# A nanobody interface with a tRNA methyltransferase

The target was tRNA (pseudouridine(54)-N(1))-methyltransferase from Methanimicrococcus.

Target sequence: MKDFVIIGNKAVNGGKISLNDLPGSAGRMDVLCRCVTSALFISFGMRRDINVWLILKGEPGPDKIVRFNGETMRSLNPDERSSGSLIQKALLIDASEIEKQSTPGVFVRYGNLAQLLNEFSEEKRPLFYLKEDGDDVTEMIQTESAALLENGVYILGDNQGVFEDDEKMIENADALKISVGPISLLSSQCITLILNVLDRATNK

Starting nanobody, numbered sequentially along the chain: DVQLQESGGGLVQAGGSLRLSCAASGSNLKNRLSGWWRQAPGKEREFVARIISTTFTALADSVKGRFTISIDSAENTLALQMNRLKPEDTAVYYCFAFKKRVYWGQGTQVTVSS

All structures and binding outcomes here were computed, and none was tested by experiment.

## The CDR3 and CDR1 loops

The first variant carried F98→Y in the binder's CDR3, where phenylalanine lay against the target's loop residue D135 and helical residues E139, M140 and T143. When this substitution was introduced, the predicted complex was far weaker than with the starting design. No reliable binding arrangement emerged. Tyrosine adds only a hydroxyl, so the site may have lacked room or a hydrogen-bond partner for it.

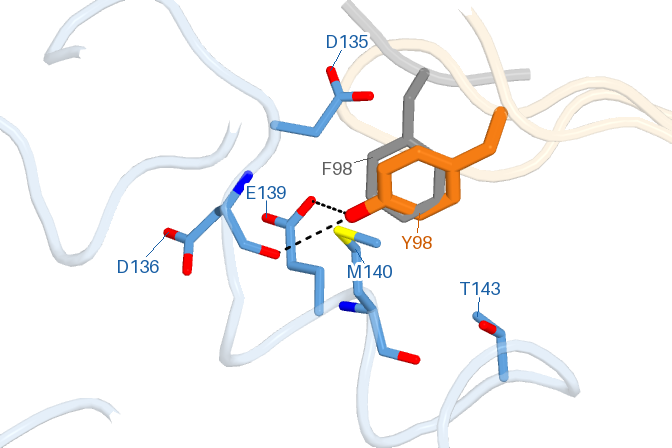
F98→Y beside target D135, E139, M140 and T143, with the old side chain gray, the new one orange and target residues blue. Dashes in these pictures mark polar contacts in a single prediction; the text follows the consensus of the predictions, so the two can differ.

F98→N replaced the same ring, which covered the target's M140 and its neighbors, with a small amide. The call for this variant was that predicted binding was sharply down. Its position on the target was uncertain, plausibly because asparagine could not supply the ring's broad nonpolar surface.

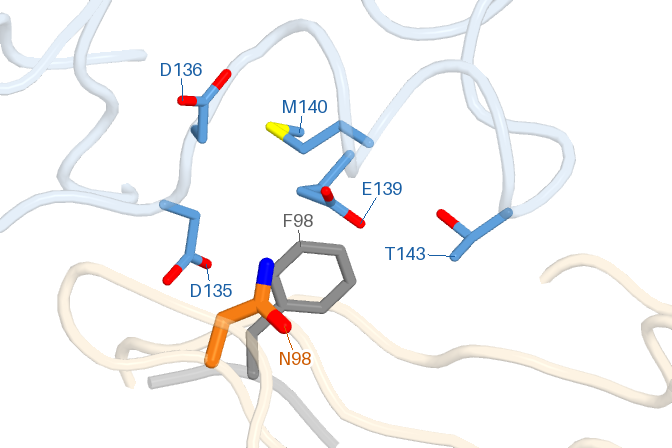
F98→N with target D135, D136, E139, M140 and T143.

N31→L altered a CDR1 residue that only grazed the target's D174 and L176. This substitution lowered predicted affinity greatly, and the binder had no dependable placement. Such light contacts hardly explained the loss, although asparagine may have suited the nearby carboxylate or supported the shape of CDR1.

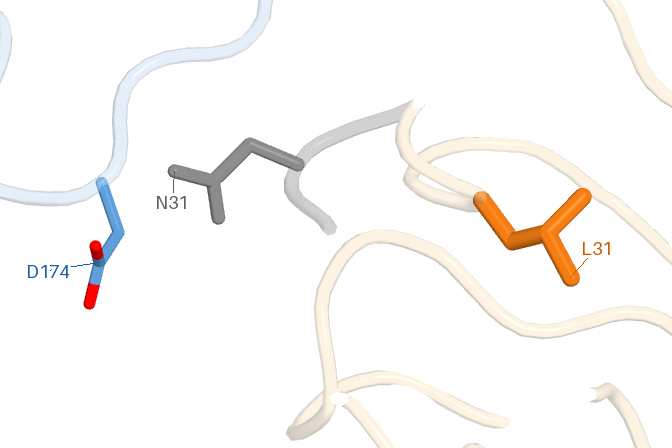
N31→L near target D174, with the variant laid onto the earlier design's pose.

F96→T removed a CDR3 ring that rested on the target's helical T143. The resulting binder was predicted to hold the target far less well than the running best, still the starting design. No trustworthy complex was obtained. The much smaller threonine probably left a gap against the helix.

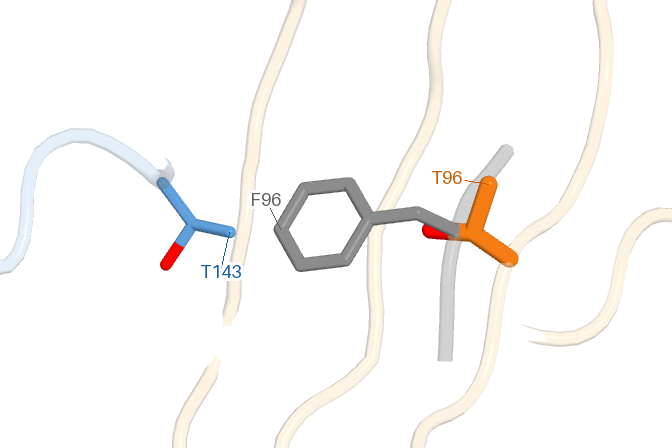
F96→T beside target T143.

K100→Y changed a CDR3 residue that touched the target's D133 and made backbone hydrogen bonds with D135 and D136. This substitution in the binder strengthened predicted binding, and the variant became the running best. Tyrosine kept the same contacts, so they did not explain the gain. The backbone bonds needed no lysine, and a ring may have settled against the target loop better than a flexible chain, despite giving up a positive charge near acidic residues.

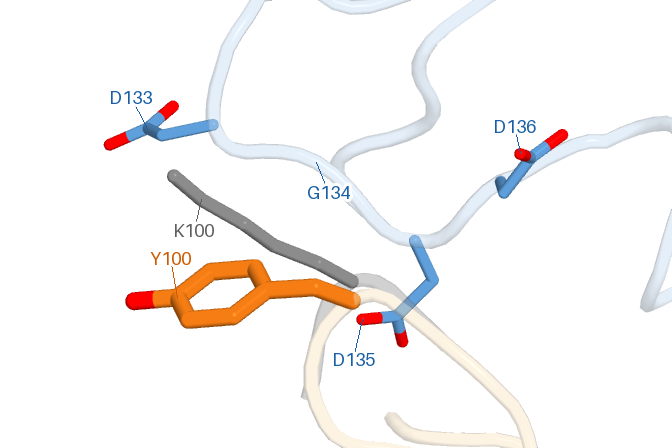
K100→Y along target D133, G134, D135 and D136.

## CDR2 and CDR3 along the helical surface

With Y100 in place, R50→S shortened a CDR2 arginine that hydrogen-bonded to the backbone of target E144 and leaned on L148. With this substitution, the modelled complex was weaker than the running best. Serine only brushed the target's S145 and L148. Binder I52 gained contact with target F128, while binder F56 lost L148. Serine was probably too short to replace either the hydrogen bond or the packing.

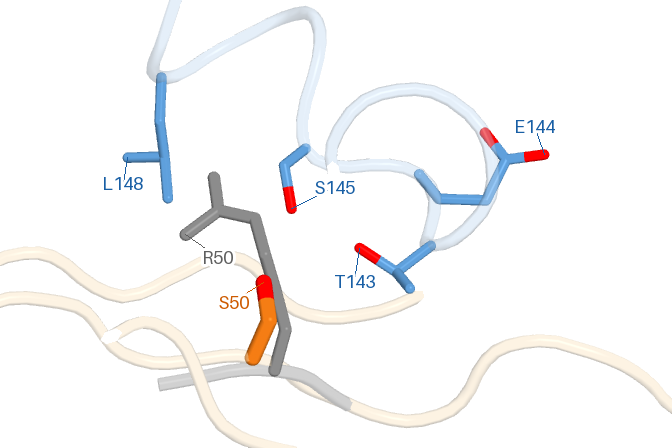
R50→S with target T143, E144, S145 and L148.

R50→F put a ring in place of that arginine and its contacts with target E144 and L148. Here the prediction was that binding fell steeply. Phenylalanine touched the target's E144, S145 and L148, but the hydrogen bond was gone. Binder F56 again lost L148, and binder Y100 lost target D133. Bulk alone seemed insufficient, since arginine offered both reach and a hydrogen-bonding tip.

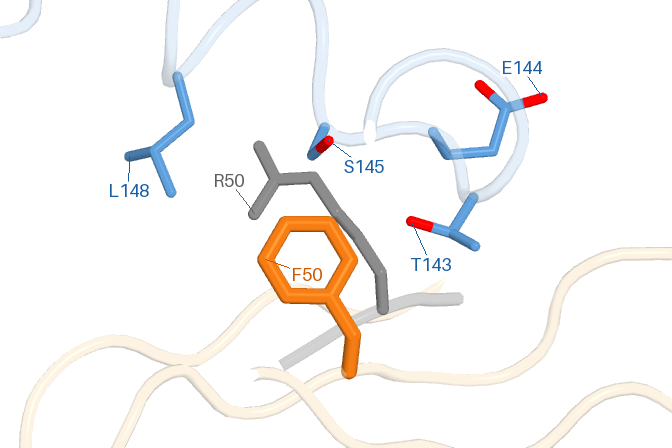
R50→F with target T143, E144, S145 and L148.

F98→K placed a positive charge where the binder's ring had met target D135, E139, M140 and T143. It cut predicted affinity severely, leaving the binding geometry unresolved. Although acidic neighbors might seem to invite lysine, the site apparently valued a flat nonpolar face over an opposite charge.

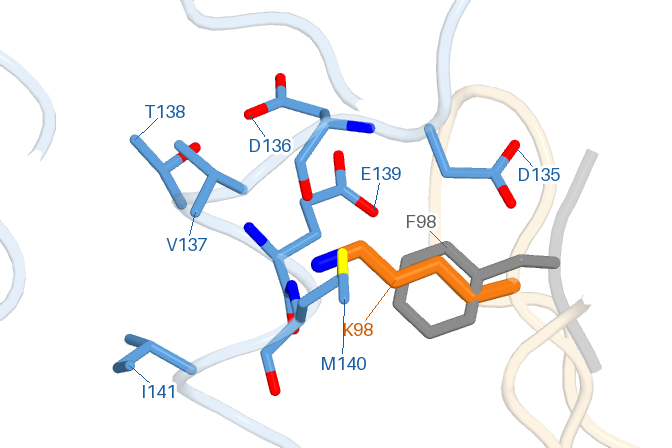
F98→K near target D135, E139 and M140, with the variant laid onto the earlier design's pose.

F56→W enlarged a CDR2 ring that spanned the target's K124, R125 and P126 loop and the helical L148. The binder bearing it was expected to bind far worse than the running best. Tryptophan retained the loop contacts but lost L148, suggesting that the larger ring could not fit against loop and helix together.

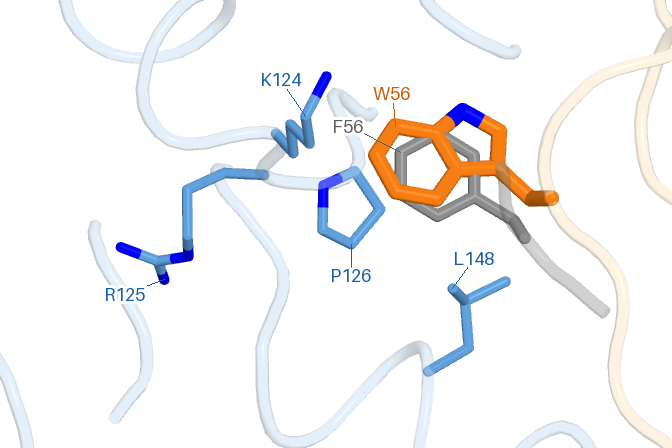
F56→W with target K124, R125, P126 and L148.

F98→P exchanged the binder's aromatic contact with target D135, E139, M140 and T143 for proline. This greatly weakened computed binding, and no convincing complex formed in the model. Proline offered little surface to cover the site, and its constrained backbone may also have distorted CDR3.

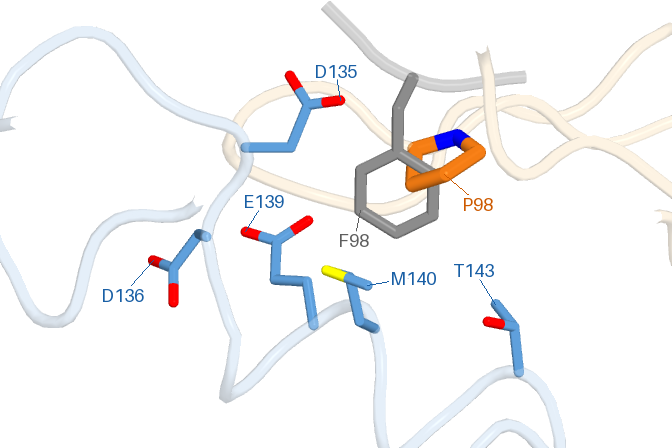
F98→P near target D135, E139, M140 and T143, with the variant laid onto the earlier design's pose.

## CDR1 and CDR3 beside the acidic residues

N31→K changed the CDR1 asparagine, which in the running best sat against target D174. Once it was introduced, the predicted complex was much weaker. Lysine formed no salt bridge with D174 and only skimmed target L176, while the binder's framework residue W37 lost target E144. Together with the leucine variant, this suggested a preference for a compact polar side chain.

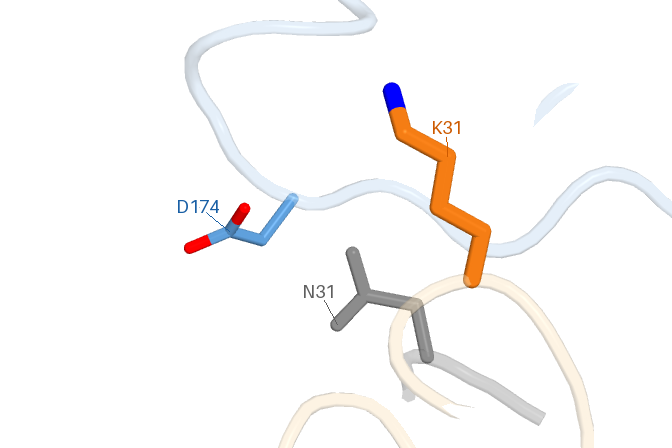
N31→K beside target D174.

F98→Q substituted a flexible amide for the ring lying across target D135, E139, M140 and T143. The verdict was a large drop in predicted binding, with no credible docking arrangement. Glutamine reached farther than asparagine but presumably still lacked the necessary shape and nonpolar surface.

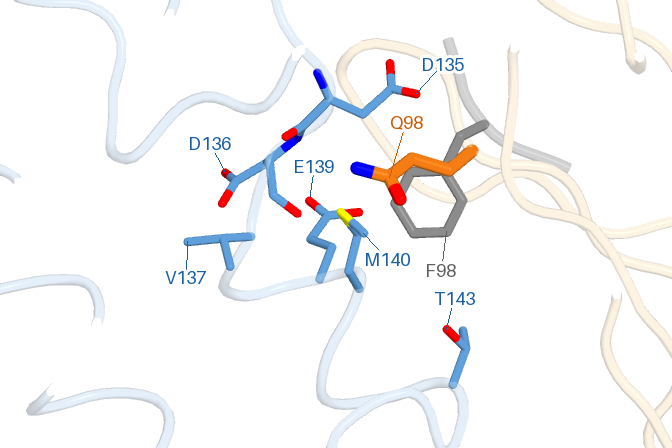
F98→Q near target D135, E139, M140 and T143, with the variant laid onto the earlier design's pose.

R32→V removed the CDR1 arginine that formed a salt bridge with target D135. It lowered predicted affinity by a wide margin. The binder adopted a different pose, in which valine made only glancing contact with target S145. The salt bridge may have helped set the original orientation, and the replacement arrangement appeared to be a poor one.

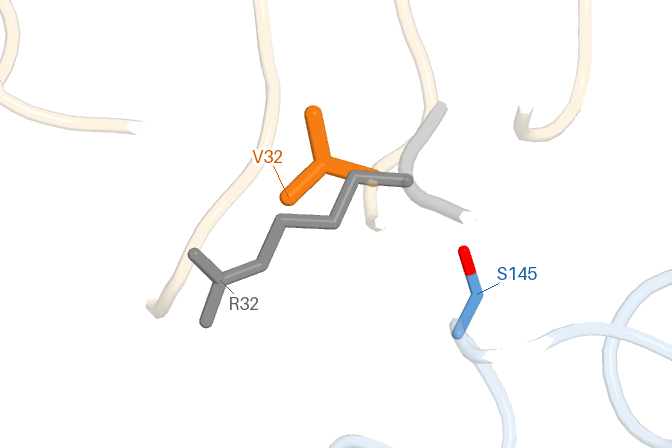
R32→V near target S145, with the old binder laid onto the new pose.

F98→N was tried again, now alongside binder Y100, removing the ring from target D135, E139, M140 and T143. This binder was predicted to attach far less well than the running best, and its placement was again uncertain. The gain at position 100 apparently could not compensate for the missing phenylalanine.

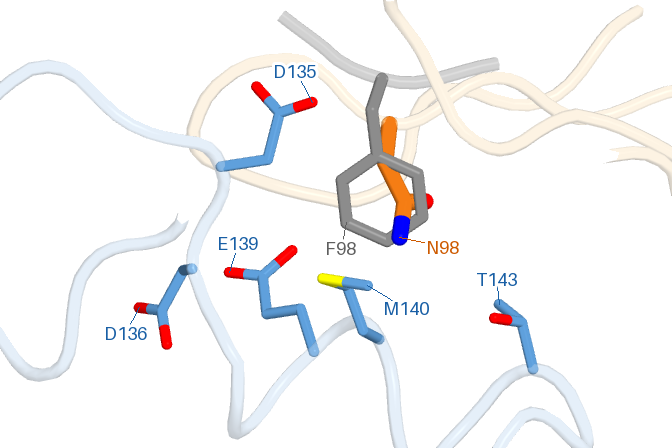
F98→N near target D135, E139, M140 and T143, with the variant laid onto the earlier design's pose.

R32→L also replaced the binder's salt-bridge partner for target D135 with a nonpolar side chain. It left predicted binding about as it was, and the running best was retained. The pose changed here too, with leucine lightly touching target S145 and L148. Arginine therefore seemed to matter for orientation without being indispensable for predicted binding. These slight contacts did not explain why leucine fared better than valine.

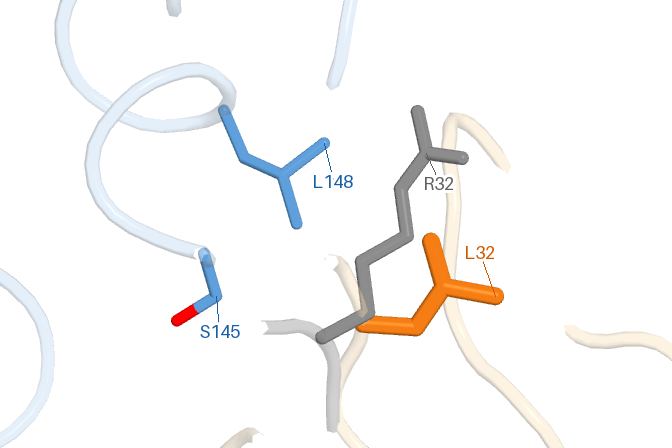
R32→L near target S145 and L148, with the old binder laid onto the new pose.

## Contacts with T143, E139 and L148

F96→Y added a hydroxyl to the CDR3 ring resting on target T143. With this change, the modelled complex was weaker than the running best. The T143 contact survived, so the contacts gave no clear cause. Since threonine had fared worse still, the position seemed to favor a ring, preferably without a polar tip.

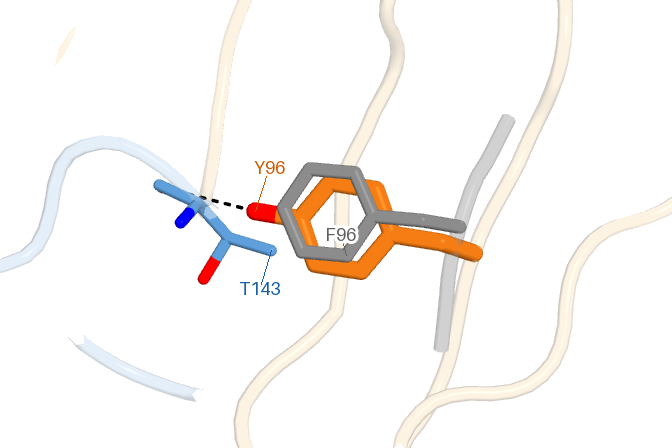
F96→Y beside target T143.

R101→P altered a CDR3 residue that had only marginal contact with target E139. The call was that predicted binding was far down, and the complex could not be modelled reliably. Proline may have bent the backbone between binder Y100 and V102, the neighbors whose main-chain hydrogen bonds helped secure CDR3. Loss of a positive charge near E139 could also have contributed.

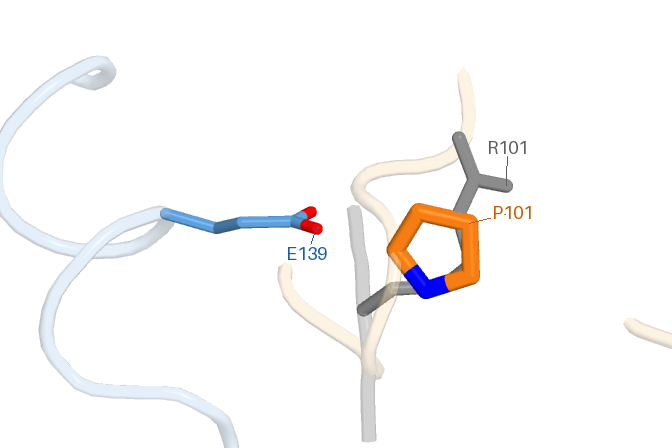
R101→P near target E139, with the variant laid onto the earlier design's pose.

I52→L rearranged a CDR2 side chain that nestled against the target's helical L148 and strand residue L176. It raised predicted affinity, and the variant became the running best. Leucine touched the same residues, so no new partner accounted for the gain. Moving the branch point farther from the backbone may have improved the fit against the target's leucines.

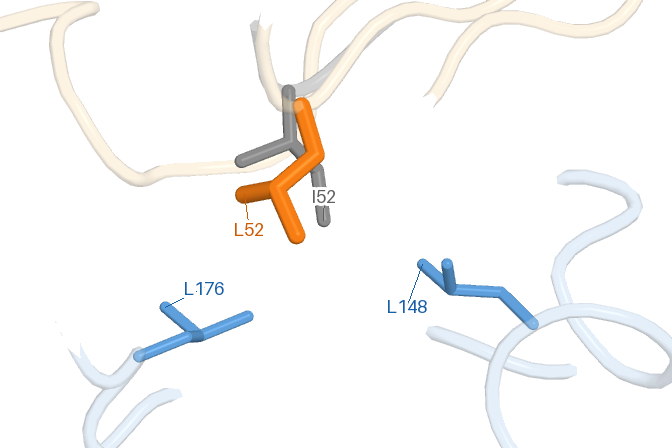
I52→L with target L148 and L176.

## The complete interface

The best design overall carried K100→Y + I52→L. It was predicted to bind far better than the starting nanobody, with a confidently modelled interface.

Final sequence: DVQLQESGGGLVQAGGSLRLSCAASGSNLKNRLSGWWRQAPGKEREFVARILSTTFTALADSVKGRFTISIDSAENTLALQMNRLKPEDTAVYYCFAFKYRVYWGQGTQVTVSS

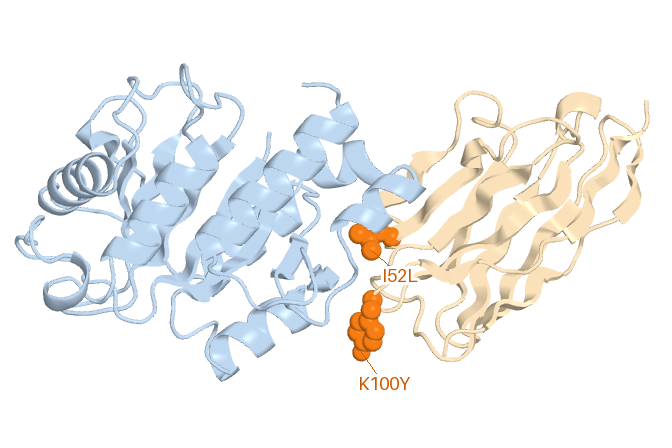
The whole final complex, with the target pale blue, the binder pale orange and the substituted side chains L52 and Y100 as orange spheres.

The predictions favored phenylalanine at binder position 98, across target D135, E139, M140 and T143, and at position 96, against T143. In CDR2, they favored L52 against target L148 and L176, and F56 bridging the K124–P126 loop and L148. The binder's L33 on target M140, W37 on T143 and E144, and F47 on E144 added packing, although these positions were never varied.

Around this packing, the predictions favored binder R50 reaching the backbone of target E144, and N31, which hydrogen-bonded to target D174 in the final model. Binder R32 paired with target D135 in this pose, though leucine was tolerated in another. Tyrosine was preferred to lysine at binder position 100, where the CDR3 backbone bonded to target D135 and D136, with binder V102 similarly engaging E139.

The predictions argued against enlarging the binder's contacting phenylalanines, shrinking those in CDR3, placing proline at 98 or 101, or introducing lysine merely because an acidic residue was close. On this target they favored closely fitted nonpolar side chains, with the existing hydrogen bonds preserved.